The target is 2,3,4,5-tetrahydropyridine-2,6-dicarboxylate N-succinyltransferase from unclassified Acidobacteriota, possibly just one domain of it: MHLSAGSQIGGVLEPVGALPVIVEDDVLIGGNCGLYEGTVLKQRAMIGAGTILTGSTPLYDLVRGEVYRMEGDAPLVIPSDVVVVPGSRAIAAGQGKQWDISIYTPVIKYRDSKTGLSIRLEELLR

The starting binder is a nanobody: QVQLVESGGGVVQPGRSLRLSCAASGSTSSIDSMGWYRQAPGKQRELVASIYVAYGVTNYADSVKGRFTISRDNSKNTMYLQMNSLKPEDTAVYYCYALAFVQVGDGWYRAIRYWGQGTQVTVSS

Backbone model:
Amino acid sequence: MHLSAGSQIGGVLEPVGALPVIVEDDVLIGGNCGLYEGTVLKQRAMIGAGTILTGSTPLYDLVRGEVYRMEGDAPLVIPSDVVVVPGSRAIAAGQGKQWDISIYTPVIKYRDSKTGLSIRLEELLR
Amino acid sequence: QVQLVESGGGVVQPGRSLRLSCAASGSTSSIDSMGWYRQAPGKQRELVASIYVAYGVTNYADSVKGRFTISRDNSKNTMYLQMNSLKPEDTAVYYCYALAFVQVGDGWYRAIRYWGQGTQVTVSS
């Protein structure tokens, strides 16, 4: 489906047997997002504008200091009650490092529905 | 709001077929995808099959691949699940669902899953 404001769920290139995109209740999605196969978005996750989620792109958790990936047949899981925004990671070797180039990756910037930020974001969306 | 009405469940012998239907009404333009979950006694509800409205891409649980076919009628807001070669393990309550995205703020969309009432499928001799 092509969401208003340029967001999309399900990719143009979905190979046979690919894991579906699963979106649980009360997920909030900003404009110009891509939600592609191999991902599961758990309840009340918030996906900030411009975020691309694929099973092959790592998700960096800036709150816990962890990196999540799709592993084998298990999808990339975006945890409940997180705020994901576009981020980038430095290329660690080769020409990319020499040129100081970074590459897109989504990041978890905030967690926990009890934070004042989470409460204020919910109120602003009313 | 979206309302979903299921039909087509019943009792059949192993190896036979059933066709489930799910008619959607209400604010159906917000529907992104539709599909079926099932729940057997004492087990968690599991995804059986889904279909994306925009491109008609389908997904199936491994346990039903090659036996079940999900489809949607282009002229109606009705989704079908053709269930062939039914096995006793397919016995469950089958729930139609629809995933919708509703605009809730400037530039924000909320995911809502709507559920039907469920229809019983029993495969036994």

The site centres on the target's D26 to I29 strand, a nearby hydrophobic patch (L3, I9, V23) and the acidic pair E24 and D25. The binder's CDR3 loop hydrogen-bonds along the strand, while CDR1 and CDR2 reach M1, E14, P20 and V21. Numbering is sequential along each chain, with no antibody scheme.

All structures and binding outcomes here come from prediction, not experiment. Each trial mutates the binder's best design so far, the parent sequence, and only improvements are carried forward.

In the binder, Y52 hydrogen-bonds to the target's V21 backbone, L99 rests on V23, and R113 forms a salt bridge with D25. How would you characterise the outcome of Y52L/L99I/R113E? Predicted binding is severely impaired, with no reliable placement on the target. Putting glutamate beside two acidic residues is a likely cause, though the other mutations may contribute.

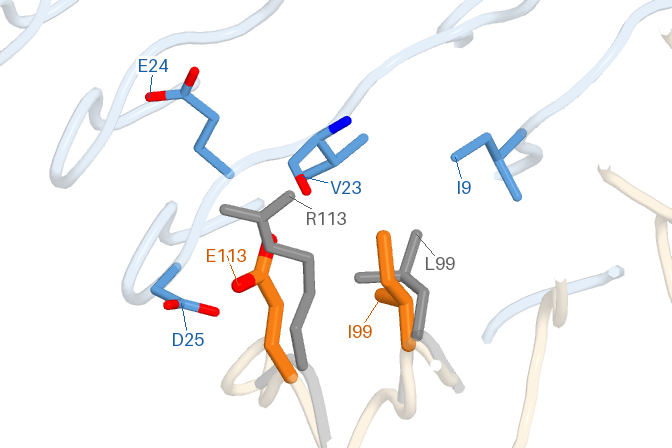
R113E and L99I overlaid on the parent complex near target V23, E24 and D25, with old side chains gray, new ones orange and target residues blue. Here and below, any dashes link polar atoms that lie close in one sampled model; the text counts only contacts that most of the models share.

The binder's V57 lies against target E14, while Q103 has no stable partner. Is V57S/Q103E good or bad for binding? Good, by prediction, and both mutations enter the parent sequence. S57 only grazes G11, E103 makes no lasting contact, and the binder's W108 now reaches G48. These small changes do not clearly explain the gain.

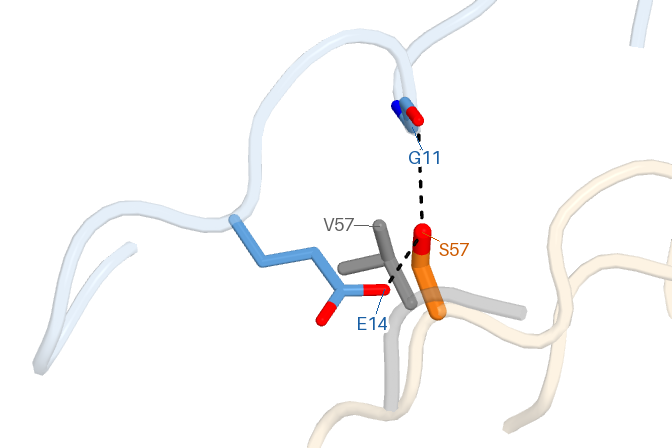
V57S with target G11 and E14.

The binder's T58 makes no lasting contact, whereas Y109 hydrogen-bonds to target S4 and pairs backbones with I29. If we make T58Y/Y109W, do we lose affinity? Yes, predicted affinity falls sharply, and no dependable complex emerges. Tryptophan may be too bulky beside S4, but T58Y could also be responsible.

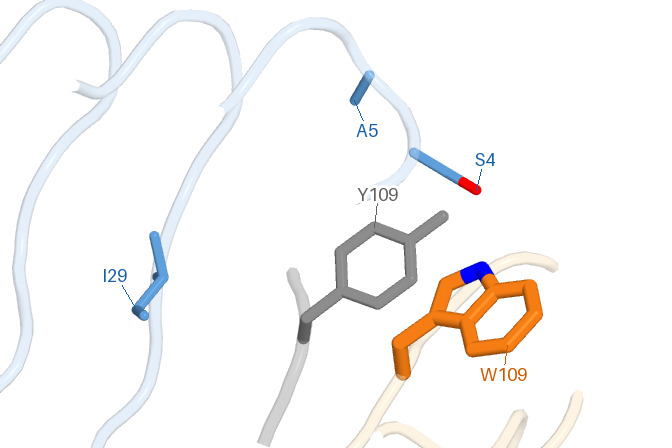
Y109W overlaid on the parent complex near target S4, A5 and I29.

The binder's D32 only brushes target I9, and T58 remains unengaged. After D32Y/T58I, does the binder attach better than before? No, it is predicted to attach far less well, with no convincing position. Neither old residue contributes much contact, so the contacts leave this unexplained.

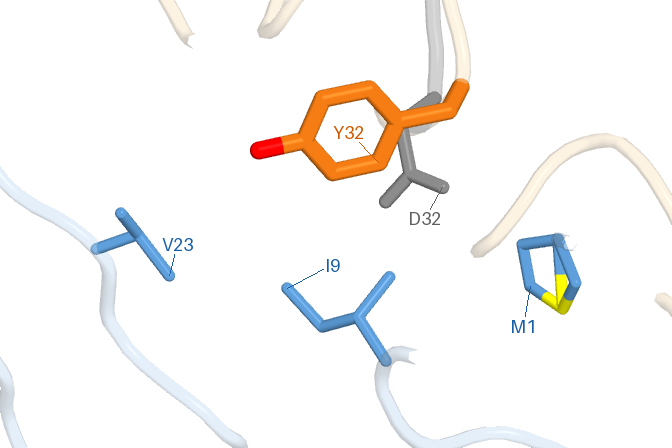
D32Y overlaid on the parent complex near target M1, I9 and V23.

The binder's N59 sits against target P20, next to the unengaged T58. Is the effect of T58R/N59T on affinity positive, negative or null? Roughly null in the prediction, so the parent sequence stands. T59 still meets P20 and R58 finds no partner, which suggests that one small polar residue can replace another at 59.

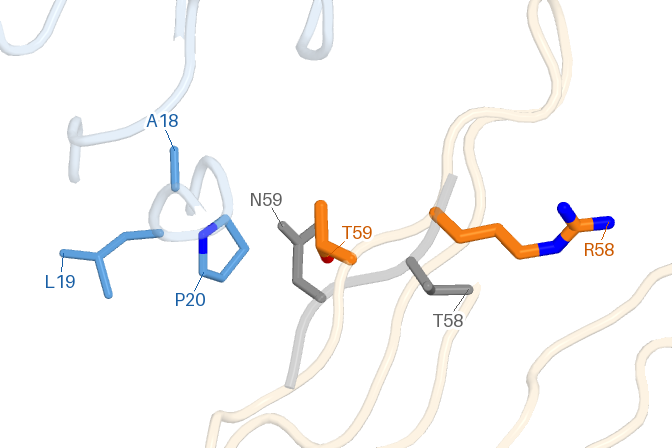
N59T and T58R with target A18, L19 and P20.

The binder's F101 nestles among target L3, I9, V23 and I29, and R110 lies across D26 and L28. Is F101D/R110F predicted to be the better binder? No, it is predicted far worse and cannot be placed reliably. Burying a charge in that hydrophobic patch is probably costly, and the loss of a positive residue beside D26 may add to it.

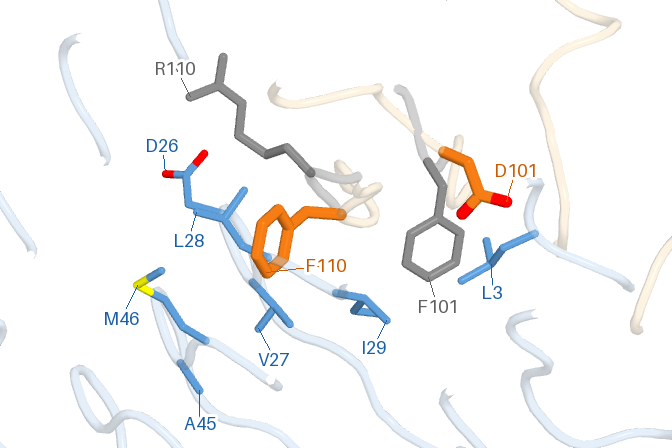
F101D and R110F overlaid on the parent complex near target L3, D26, L28 and I29.

The binder's N59 touches target P20, and R113 contacts E24 and pairs with D25. How would you characterise N59W/R113E? Binding is predicted to be badly impaired, with no settled arrangement. Both variants carrying R113E fare poorly, consistent with charge repulsion, although neither tests it alone.

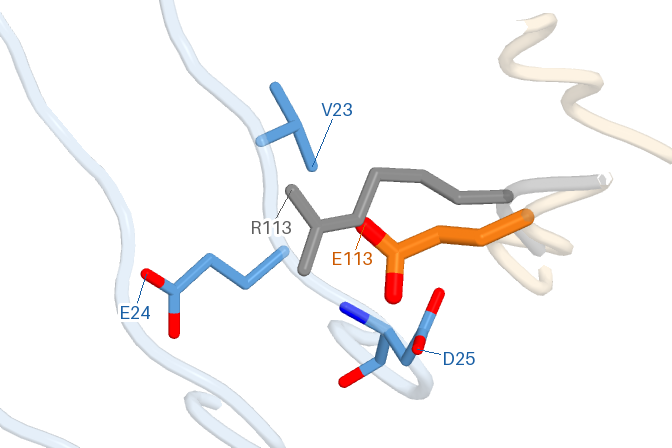
R113E overlaid on the parent complex near target V23, E24 and D25.

The binder's D32 skims target I9, while G56 and T58 have no stable partners. Good or bad for binding: D32Y/G56D/T58I? Good, according to the prediction, and all three join the parent sequence. The binder shifts, and Y32 lies against M1, I9 and V23 and hydrogen-bonds to the backbone of V21 and V23. The binder's Y52 picks up I22, and Y55 picks up E14 and P20.

Only G56D separates this variant from the unfavorable D32Y/T58I, so it makes the difference in this background. D56 has no lasting target contact, and may act by reshaping CDR2.

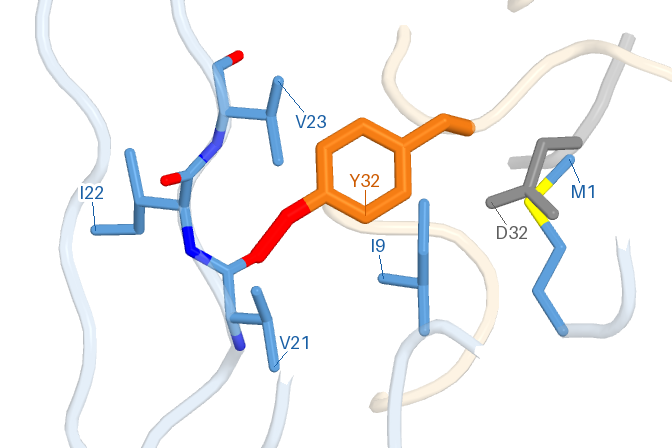
D32Y with target M1, I9, V21, I22 and V23.

The binder's W108 covers a broad target surface including L28, I29, M46 and I47, and A111 pairs backbones with D26 and V27. Does W108Y/A111F cost affinity? Yes, predicted affinity falls. The binder lands elsewhere, with Y108 hydrogen-bonded to D61 and F111 against A74, P75 and V77. A smaller ring at 108, crowding at 111, or both may spoil the original fit.

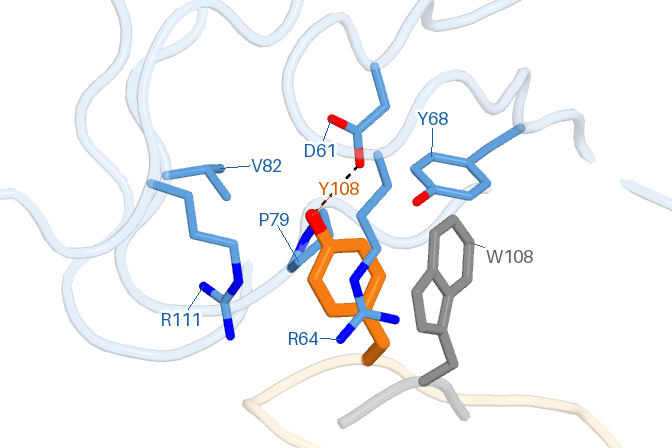
W108Y near target D61, R64, Y68 and P79, with the parent binder overlaid on the variant.

The binder's Y55 contacts target E14, P20, V21 and E37, S57 touches P20, and Y109 meets L3, S4 and I29. Does Y55M/S57N/Y109D attach better than its parent? No, it is expected to attach much less well, and no trustworthy complex forms. Two aromatic contact surfaces disappear together, and aspartate probably suits L3 poorly.

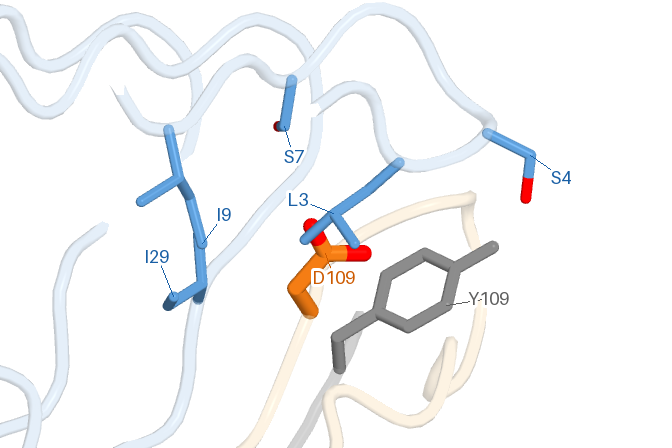
Y109D overlaid on the parent complex near target L3, S4 and I29.

The binder's Y55 and Y109 hold those same contacts, and R113 pairs with target D25. Is the effect of Y55N/Y109D/R113I positive, negative or null? Strongly negative in the prediction, again without a credible placement. Both rings and a salt bridge go at once, so no single mutation can be blamed.

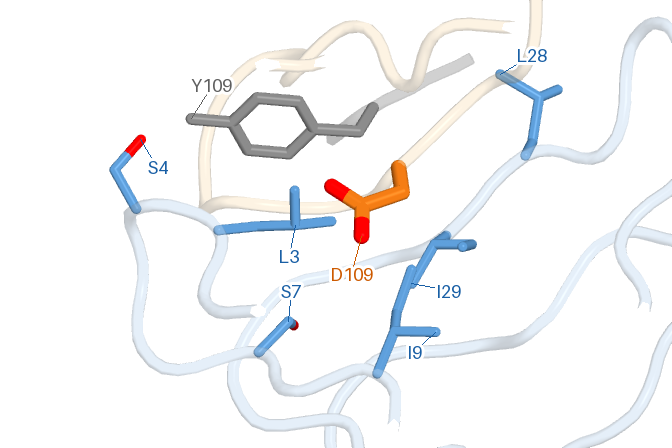
Y109D overlaid on the parent complex near target L3, S4, L28 and I29.

The binder's I58 has no stable partner, and E103 just reaches target S4. Is I58T/E103Q, which restores two starting residues, predicted to bind better? No, it is predicted far worse, with its position uncertain. Such sparse contacts do not explain the drop, and an indirect effect on the loops is possible.

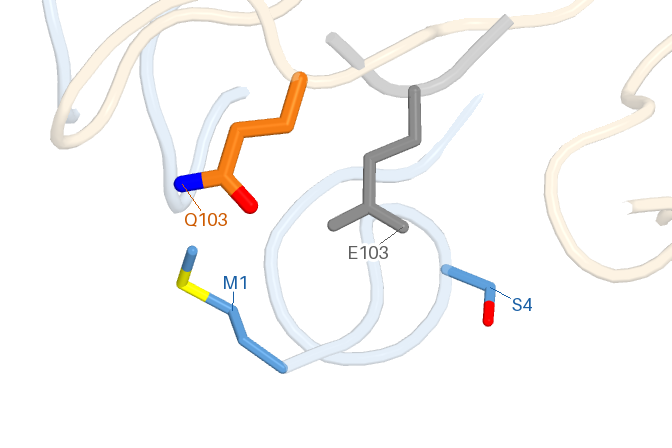
E103Q with target M1 and S4.

The binder's Y32 contacts target M1, I9, V21 and V23, while A54 grazes E14. How would you characterise Y32D/A54F? Predicted binding is greatly impaired. The binder shifts, D32 retains only I9, F54 meets M1, and Y55 leaves E14 and P20. Losing the ring and hydrogen bonds of Y32 plausibly matters, though F54 may also push the binder aside.

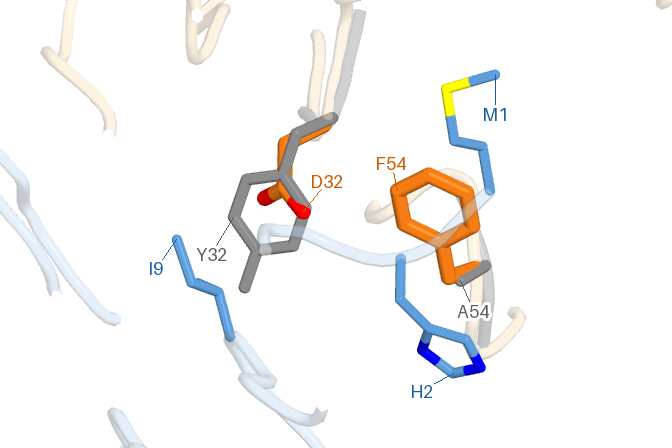
Y32D and A54F near target M1, H2 and I9, with the parent binder overlaid on the variant.

Neither V53 nor I112 of the binder makes lasting contact with the target. Is V53I/I112T good or bad for binding? Good, the prediction says, and both pass into the parent sequence. The new side chains also stay clear, but neighboring Y52 gains a hydrogen bond to the V23 backbone and A111 regains contact with V27. The benefit may come from better positioning of these neighbors.

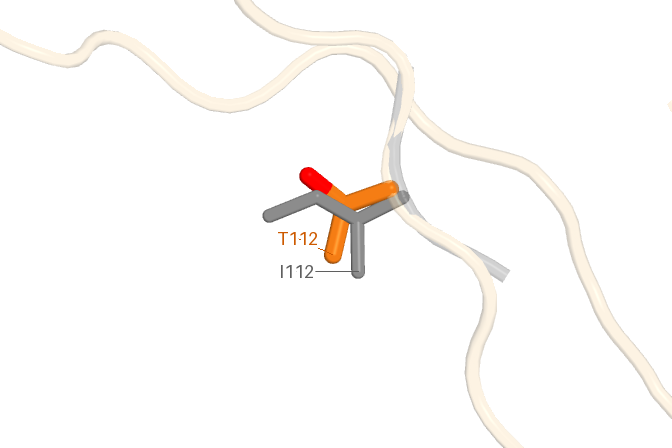
I112T, with no target residue close enough to draw.

The binder's Y52 touches target I22 and hydrogen-bonds to V23, and A111 fits against V27 while pairing with the strand. If we make Y52F/A111V, do we lose affinity? Yes, predicted affinity drops steeply, and no reliable complex appears. Phenylalanine lacks the hydroxyl for that hydrogen bond, and valine may crowd the paired strands. Either could account for it.

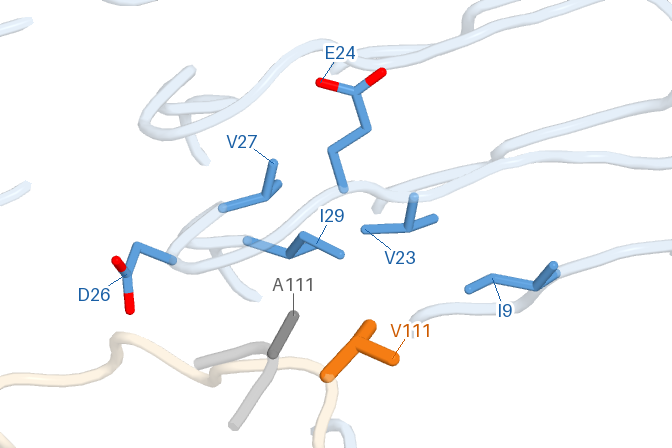
A111V with target I9, V23, D26, V27 and I29.

The binder's Y55 spans target E14, P20, V21 and E37, while L99 lightly touches V23 and D25. After Y55A/L99S, does the binder attach better? No, modelled attachment is much weaker. A55 merely skims G10 and E37, and S99 has no stable partner. Alanine probably cannot replace the broad surface of tyrosine, though L99S may share the blame.

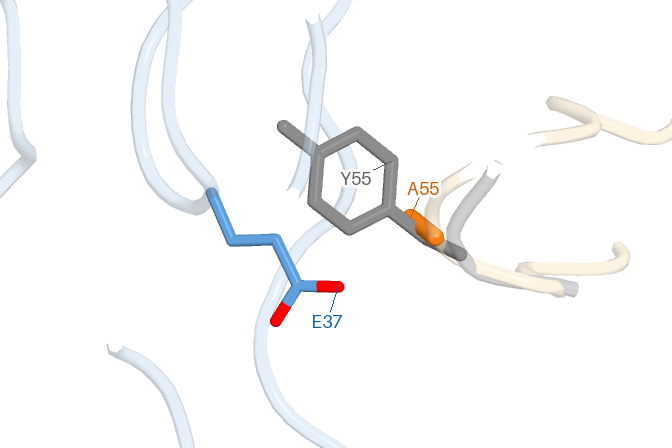
Y55A near target E37, with the parent binder overlaid on the variant.

The binder's S57 brushes target P20, and Y109 touches L3 and hydrogen-bonds to S4 and I29. Is the effect of S57I/Y109L positive, negative or null? About null, as computed, so the parent sequence stays. I57 rests on P20, L109 keeps L3 and the backbone bond to I29, and the binder's E103 now hydrogen-bonds to S4. Position 109 apparently need not be aromatic, at least with these compensating contacts.

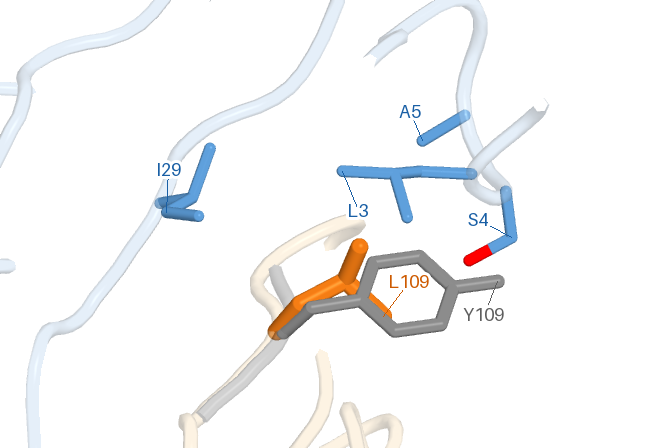
Y109L with target L3, S4, A5 and I29.

The best design overall carries D32Y/V53I/G56D/V57S/T58I/Q103E/I112T: QVQLVESGGGVVQPGRSLRLSCAASGSTSSIYSMGWYRQAPGKQRELVASIYIAYDSINYADSVKGRFTISRDNSKNTMYLQMNSLKPEDTAVYYCYALAFVEVGDGWYRATRYWGQGTQVTVSS

It is predicted to bind far better than the start, although the modelled interface is only moderately certain.

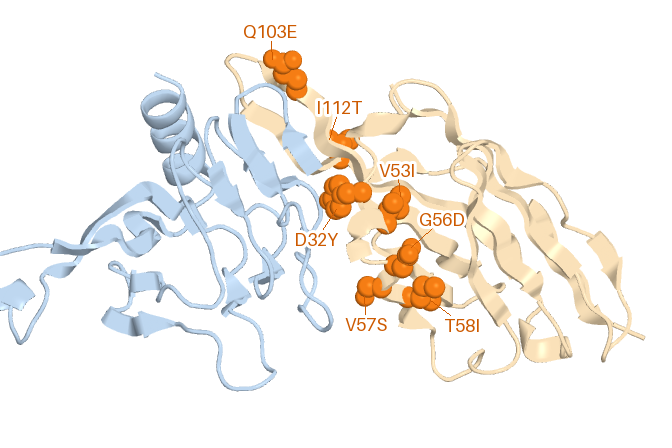
The final complex, with the target pale blue, the binder pale orange and side chains that differ from the start as orange spheres.

For this target, the predictions favor a CDR3 that pairs backbones with the D26 to I29 strand through binder positions 109 and 111, with a small alanine at 111. Around it, they favor large hydrophobic side chains: F101 in the L3, I9 and V23 patch, and W108 across L28, M46 and I47. Position 109 appears to accept tyrosine or leucine against L3. Arginines at 110 and 113 suit the target's D26 and D25. Tyrosines at 32, 52 and 55 combine surface contact with hydrogen bonds to the V21 to V23 backbone, with Y32 favored in the company of D56.

The predictions disfavor variants with acidic residues at 101, 109 or 113, more bulk at 111, or smaller side chains at 55 or 108. Each of those changes comes with other mutations, so individual blame remains an inference. Positions with little or no target contact, such as 56, can also decide the predicted outcome.